Q: The target is a bacterial DUF7831 domain-containing protein: MERIITEEYLIENPTHIFVFGDNLLRKGKKGASELRDLPNVLGFITKKYPNYKDSSYYHPEEYKTVFENEFDMLTAMIQVKHDNIFLISKLGSGLANKYGIWEKIICNRLKELIEVDNVEFLFDFEN

The starting minibinder is: MKIELEIDDKTLTLKATVKNKKEKMEVLELFFKLVEEFAKGKKNATIEIYIEDSSGKFKLTVNPGNQTVKGKVVK

Backbone model:
Amino acid sequence: MERIITEEYLIENPTHIFVFGDNLLRKGKKGASELRDLPNVLGFITKKYPNYKDSSYYHPEEYKTVFENEFDMLTAMIQVKHDNIFLISKLGSGLANKYGIWEKIICNRLKELIEVDNVEFLFDFEN
Amino acid sequence: MKIELEIDDKTLTLKATVKNKKEKMEVLELFFKLVEEFAKGKKNATIEIYIEDSSGKFKLTVNPGNQTVKGKVVK
Repeated sequence: MERIITEEYLIENPTHIFVFGDNLLRKGKKGASELRDLPNVLGFITKKYPNYKDSSYYHPEEYKTVFENEFDMLTAMIQVKHDNIFLISKLGSGLANKYGIWEKIICNRLKELIEVDNVEFLFDFEN
Repeated sequence: MKIELEIDDKTLTLKATVKNKKEKMEVLELFFKLVEEFAKGKKNATIEIYIEDSSGKFKLTVNPGNQTVKGKVVK
């Protein structure tokens, strides 16, 4: 089951941090990124540009370094910010998954966070 | 690892060169701890870190006053 995070929820829960799939330009407000301007959100890069051209989507081989930088940032924040709860959306599952980055890179790495007590997943891992 | 710190009135900049994942995580954890301490006093400051390793250069920018974190790969 996927949870939908609203602006009202984030305003009422300032210690919860919503983690959403983003692009390198940090632009656009479609879907989850419509909450981009709130203080308790965190963008996780899953595509290059905010458009729908094929060139905006990562292939797994080029995404690995980008992902590792983003994942290292996220896990360092989780480790330090004990008083915050990180609400992780299904990063790279929508249009950003055009070339399979969810299955090939993102899913297994996010599973490493399952038992971390200040992390909540907004989706179910499908086996 | 090599770490440099630059401070001006509005920006705190950390520049780190790391050899491996362990050093990278130590630097990132240090960075986020500094961000937490600065959030107590400098709500208008920008805090940034550049991390360079064998694969390239990565920049994080944080505004402690509103907990905004933005990262990007830097050429």

All structures and binding outcomes here are computed, not measured.

What happens in a trial changing the binder's leucine 28 to phenylalanine, phenylalanine 58 to tyrosine and asparagine 66 to glutamate?

A: Binding is predicted to weaken sharply, so the starting design remains the current lead. Leu28 originally rests against target Asp72 and Ala76, and Phe58 against target Asn69. Larger side chains may crowd these spots, but the variant has no reliable placement to inspect.

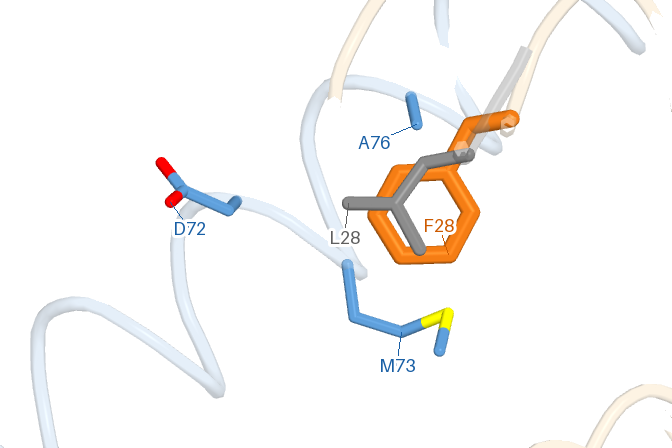
Leucine 28 to phenylalanine near target Asp72, Met73 and Ala76, with old side chains gray, new ones orange and target residues blue. In every panel, a dashed line is a polar contact in that particular model; the text goes by what most predictions agree on, which may be fewer bonds.

Q: What about phenylalanine 58 to methionine, glycine 71 to threonine and lysine 72 to threonine?

A: This is predicted to strengthen binding and becomes the current lead. Thr71 keeps glycine's backbone hydrogen bond to target Arg26, adds hydrogen bonds to target Arg26 and Glu70, and touches target Met73. Its small, hydroxyl-bearing side chain plausibly suits this mixed surface, though no mutation is isolated. Met58 still meets target Asn69, and binder position 72 makes no lasting contact.

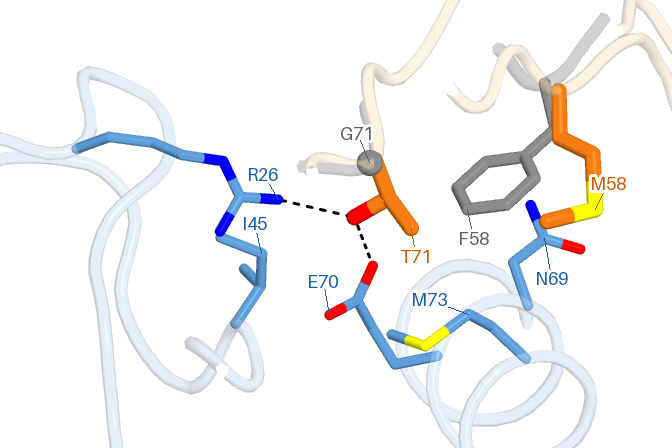
Glycine 71 to threonine and phenylalanine 58 to methionine, with target Arg26, Asn69, Glu70 and Met73.

Q: Lysine 24 to arginine, methionine 25 to leucine and glutamate 36 to alanine?

A: A large weakening of binding is predicted, leaving the lead unchanged. The lead's Lys24 hydrogen-bonds to target Asn69 and forms a salt bridge with target Asp72, while its Met25 lies along the same target helix. The variant's position is too uncertain to show what fails.

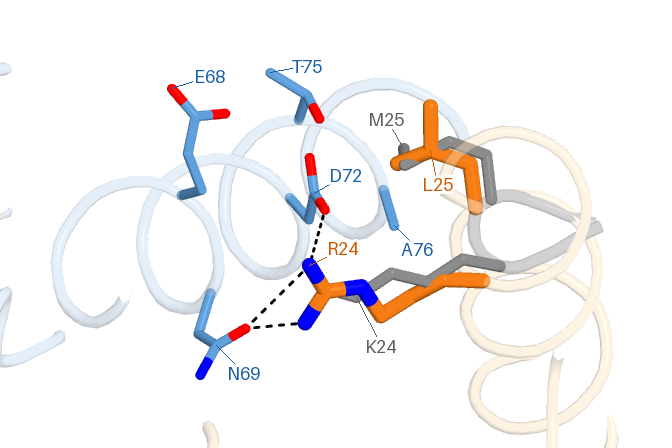
Lysine 24 to arginine and methionine 25 to leucine, near target Asn69, Asp72 and Ala76.

Q: Glutamate 36 to lysine, glutamine 67 to phenylalanine and valine 69 to tyrosine?

A: These are predicted to weaken binding greatly and are dropped. Phe67 gains contact with target Ile17 and Lys81, and Tyr69 with target Leu42 and Gly43. However, binder Phe32 leaves target Met73, and binder Thr71 loses its backbone bond to target Arg26. The new rings may displace existing contacts.

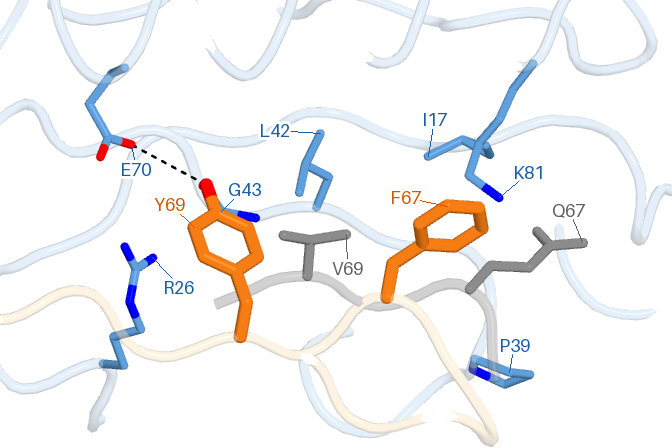
Valine 69 to tyrosine and glutamine 67 to phenylalanine, with target Ile17, Leu42, Gly43 and Lys81.

Q: Lysine 24 to histidine, methionine 25 to asparagine and valine 69 to isoleucine?

A: The lead stays, as this set is predicted to weaken binding severely. No dependable arrangement emerges, but histidine is shorter than lysine and mostly uncharged, so it may be a poor partner for target Asp72.

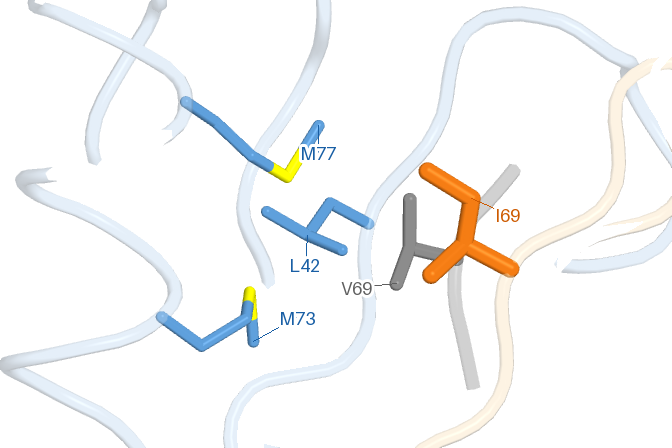
Valine 69 to isoleucine, overlaid on the earlier design's pose, with target Leu42, Met73 and Met77.

Q: Glutamate 29 to proline and leucine 60 to phenylalanine?

A: The pair is predicted to weaken binding and is discarded. Both positions keep their partners, but binder Lys21 no longer nestles against target Asp72, and binder Met25 leaves target Thr75. Proline may distort the helix carrying them.

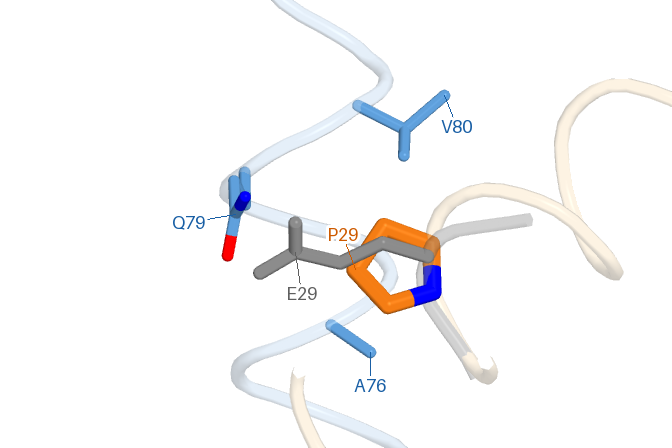
Glutamate 29 to proline, beside target Ala76, Gln79 and Val80.

Q: Glutamate 29 to isoleucine and asparagine 66 to serine?

A: Together they are predicted to strengthen binding greatly, giving a new lead. Like the glutamate, Ile29 meets target Ala76, Gln79 and Val80, but a hydrocarbon probably suits this largely nonpolar patch better. Ser66 only grazes target Pro39, while neighboring Gln67 gains contacts with target Pro39, Asn40 and Lys81, so either mutation could matter.

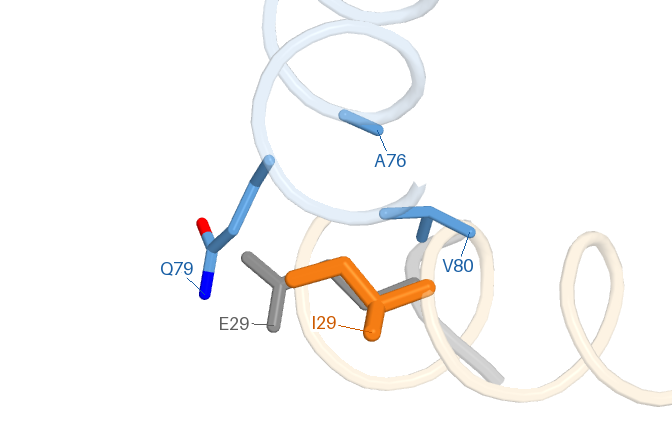
Glutamate 29 to isoleucine, beside target Ala76, Gln79 and Val80.

Q: Isoleucine 29 to glutamate, serine 66 to asparagine and glutamine 67 to leucine?

A: Predicted binding weakens heavily, and the lead holds. Besides undoing the previous mutations, this costs position 67 its hydrogen bonds to target Pro14 and Lys81. Binder Thr68 also loses target Ile17, Val41 and Leu42, suggesting a shifted loop.

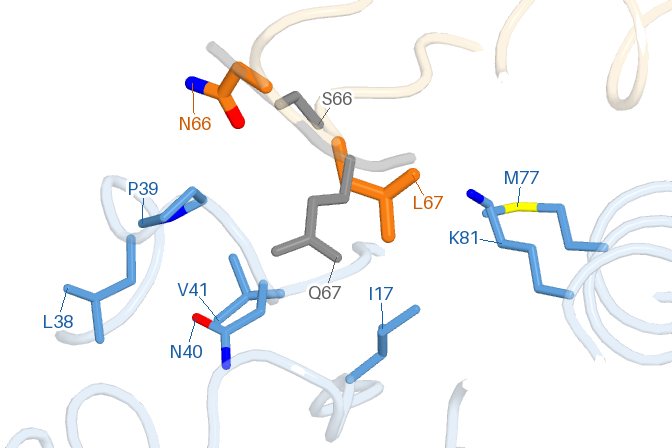
Glutamine 67 to leucine and serine 66 to asparagine, with target Ile17, Pro39, Asn40 and Lys81.

Q: Valine 35 to serine, threonine 68 to histidine and valine 74 to leucine?

A: This trial is predicted to strengthen binding, and all its mutations carry forward. His68 trades threonine's contacts with target Ile17, Leu42 and Met77 for a hydrogen bond to the target's Leu38 backbone, and leans on target Val41. Binder Gln67 now touches target Ile17. Ser35 and Leu74 make no persistent target contact, though they could act indirectly.

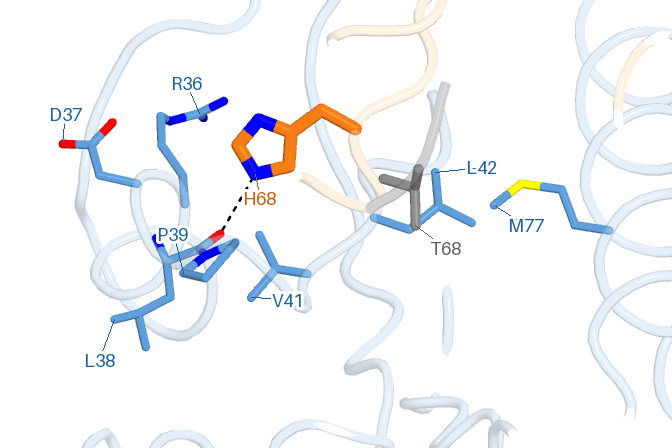
Threonine 68 to histidine, with target Leu38, Val41, Leu42 and Met77.

Q: Lysine 24 to asparagine, methionine 25 to tyrosine and glutamine 67 to leucine?

A: They are predicted to weaken binding substantially and are not kept. Tyr25 adds hydrogen bonds along the target helix, but short, neutral Asn24 loses the links to target Asn69 and Asp72. Leu67 gives up hydrogen bonds to target Pro39 and Lys81. The losses apparently outweigh the gains.

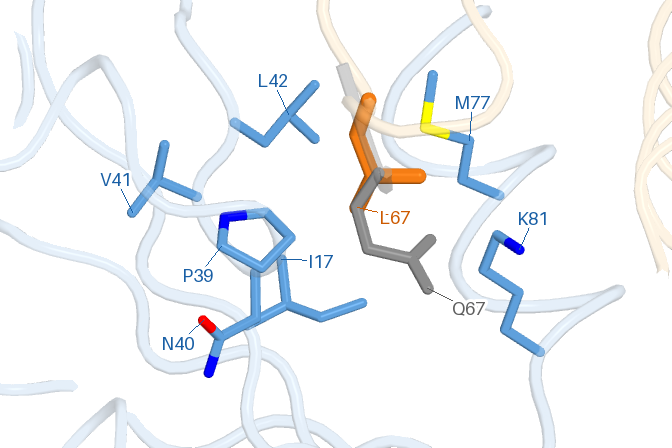
Glutamine 67 to leucine, with target Ile17, Pro39, Asn40 and Lys81.

Q: Phenylalanine 32 to alanine, lysine 33 to leucine and serine 66 to glutamine?

A: The prediction is much weaker binding, so the lead stands. Phe32 covers target Ala76, Met77 and Val80, whereas alanine reaches only Val80, probably leaving a hydrophobic gap. Leu33 retains target Val80, and Gln66 merely brushes the target loop.

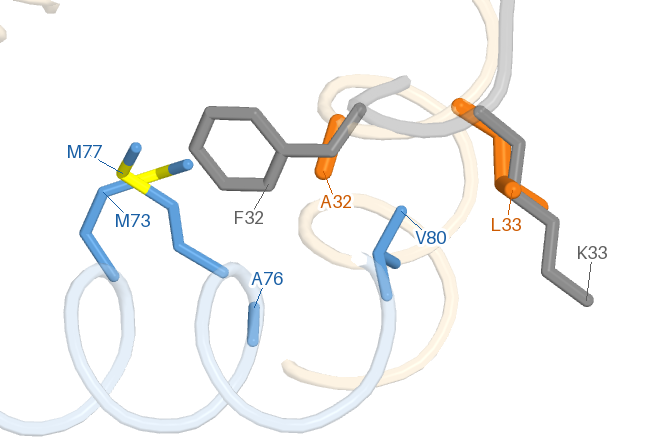
Phenylalanine 32 to alanine and lysine 33 to leucine, with target Ala76, Met77 and Val80.

Q: Lysine 70 to tryptophan and threonine 71 to glutamine?

A: This pair is predicted to weaken binding considerably and is set aside. Trp70 exchanges target Arg26 for Met77, and Gln71 loses threonine's bonds to target Arg26 and Glu70. The binder strand seems to lose its anchor.

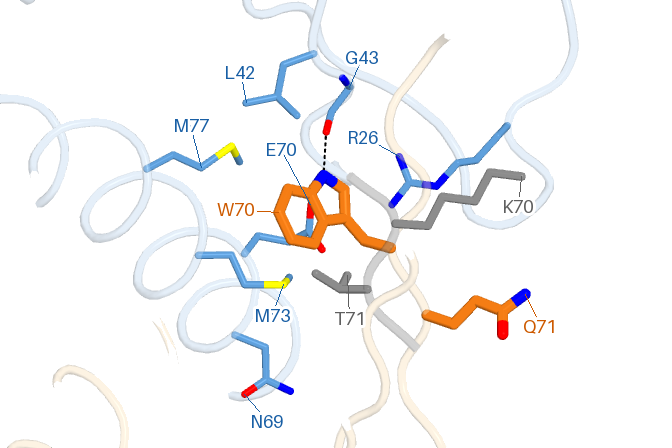
Threonine 71 to glutamine and lysine 70 to tryptophan, with target Arg26, Glu70 and Met77.

Q: Lysine 24 to arginine and phenylalanine 32 to tyrosine?

A: Although conservative, these are predicted to weaken binding greatly, and neither is retained. Arg24 keeps the salt bridge to target Asp72 but loses close packing there and the bond to target Asn69, suggesting that charge alone is insufficient. Tyr32 hydrogen-bonds to the target's Met73 backbone, yet burying its hydroxyl may be costly.

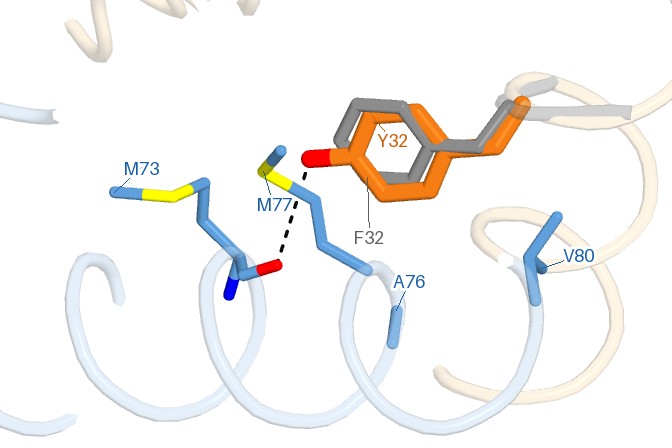
Phenylalanine 32 to tyrosine, with target Met73, Ala76, Met77 and Val80.

Q: Serine 66 to asparagine, histidine 68 to threonine and threonine 71 to glycine?

A: Restoring these starting residues is predicted to weaken binding sharply, so the lead is unchanged. Gly71 loses the bonds to target Arg26 and Glu70, Thr68 only skims the target, and binder Gln67 loses target Ile17 and Pro39. Loop and strand appear to loosen together.

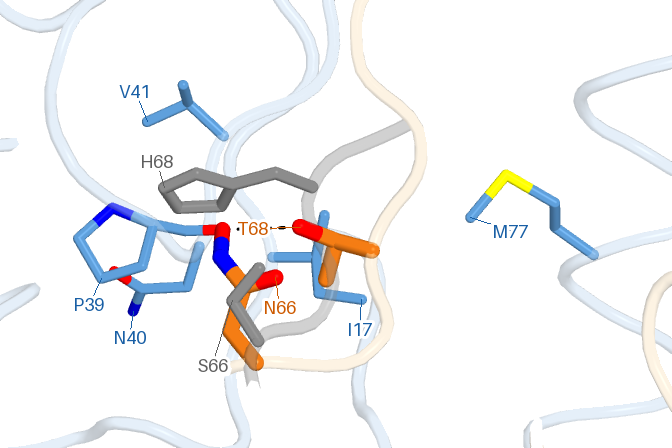
Histidine 68 to threonine and serine 66 to asparagine, with the old binder overlaid on the new pose near target Pro39, Asn40 and Val41.

Q: Glutamine 67 to leucine, histidine 68 to lysine and threonine 72 to glutamate?

A: Binding is predicted to weaken, and the lead remains. Lys68 bonds to the backbone of target Arg36 and Leu38 but leaves target Val41. Leu67, lacking a polar side chain, loses the hydrogen bond to target Lys81, which may contribute.

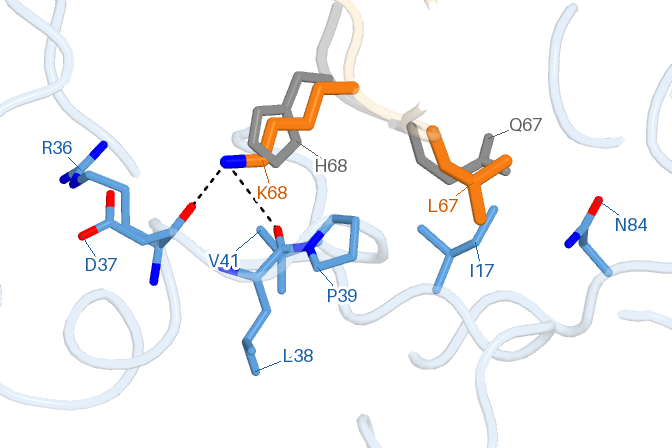
Glutamine 67 to leucine and histidine 68 to lysine, with target Ile17, Arg36, Leu38 and Val41.

Q: Isoleucine 29 to lysine, serine 66 to asparagine and valine 73 to glutamate?

A: This set is predicted to weaken binding and goes no further. Lys29 adds a hydrogen bond to target Gln79, but binder Phe32 loses target Val80, and binder Glu36 loses its salt bridge to target Lys81. A charge may again suit this patch poorly, though asparagine also returns at 66.

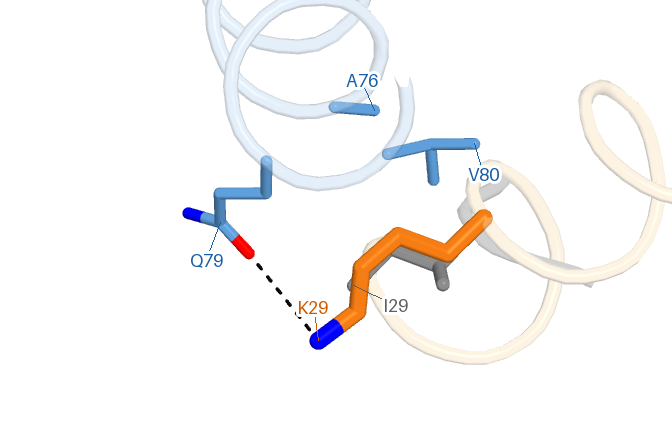
Isoleucine 29 to lysine, beside target Ala76, Gln79 and Val80.

Q: Histidine 68 to threonine, lysine 70 to tyrosine and valine 73 to methionine?

A: Predicted binding is essentially unchanged, so the lead stays. Thr68 bonds to the backbone of target Val41 in place of histidine's bond to Leu38, Tyr70 keeps target Arg26, and Met73 of the binder reaches target Thr65 and Val66. Histidine seems dispensable in this combination.

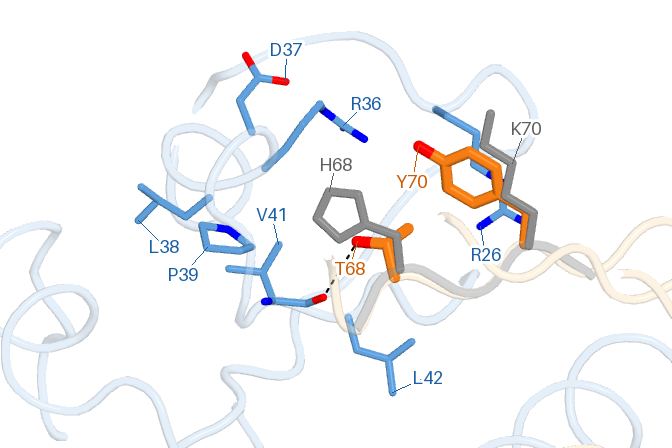
Histidine 68 to threonine and lysine 70 to tyrosine, with target Arg26, Leu38 and Val41.

Q: Lysine 21 to glutamate, lysine 24 to valine and lysine 33 to leucine?

A: These are predicted to weaken binding drastically and are not adopted. The lead's Lys21 forms salt bridges with target Glu68 and Asp72, despite target Arg109 nearby. Putting glutamate there while removing Lys24 probably turns attraction into repulsion, but the variant cannot be placed with confidence.

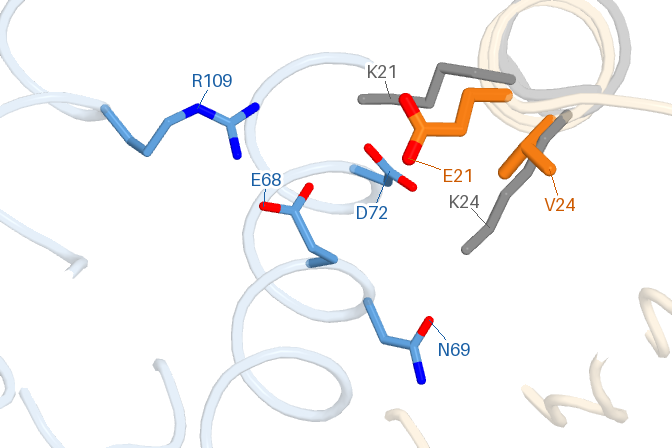
Lysine 21 to glutamate and lysine 24 to valine, overlaid on the earlier design's pose, with target Glu68, Asn69, Asp72 and Arg109.

Q: Which design is best overall?

A: The current lead, which is predicted to bind far more strongly than the start. It carries Ile29, Ser35, Met58, Ser66, His68, Thr71, Thr72 and Leu74: MKIELEIDDKTLTLKATVKNKKEKMEVLILFFKLSEEFAKGKKNATIEIYIEDSSGKMKLTVNPGSQHVKTTVLK

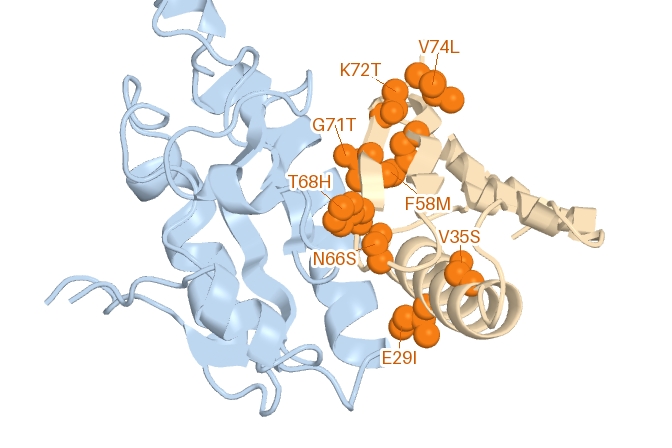
The final complex, with the target pale blue, the binder pale orange and side chains that differ from the start as orange spheres.

Q: What does this target want from a binder?

A: Mutations came in groups, so individual preferences are inferences. On the binder's helix, the predictions favor Lys21 and Lys24 facing the target's acidic Glu68 and Asp72, followed by nonpolar Met25, Leu28, Ile29 and Phe32 across the surface around target Ala76 and Val80. Binder Leu60 and Val69 add hydrophobic contact with target Met73.

In the binder's loop and strand, they favor small Ser66, polar Gln67 toward target Lys81, histidine or threonine at 68 to bond with the target backbone, and Thr71 beside target Arg26 and Glu70.

They disfavor replacing the binder's Lys24, even with arginine, putting charge or proline at 29, shrinking or hydroxylating Phe32, making 67 hydrophobic, and swapping Thr71 for glycine or glutamine. New contacts often fail to improve predicted binding when these established ones are lost.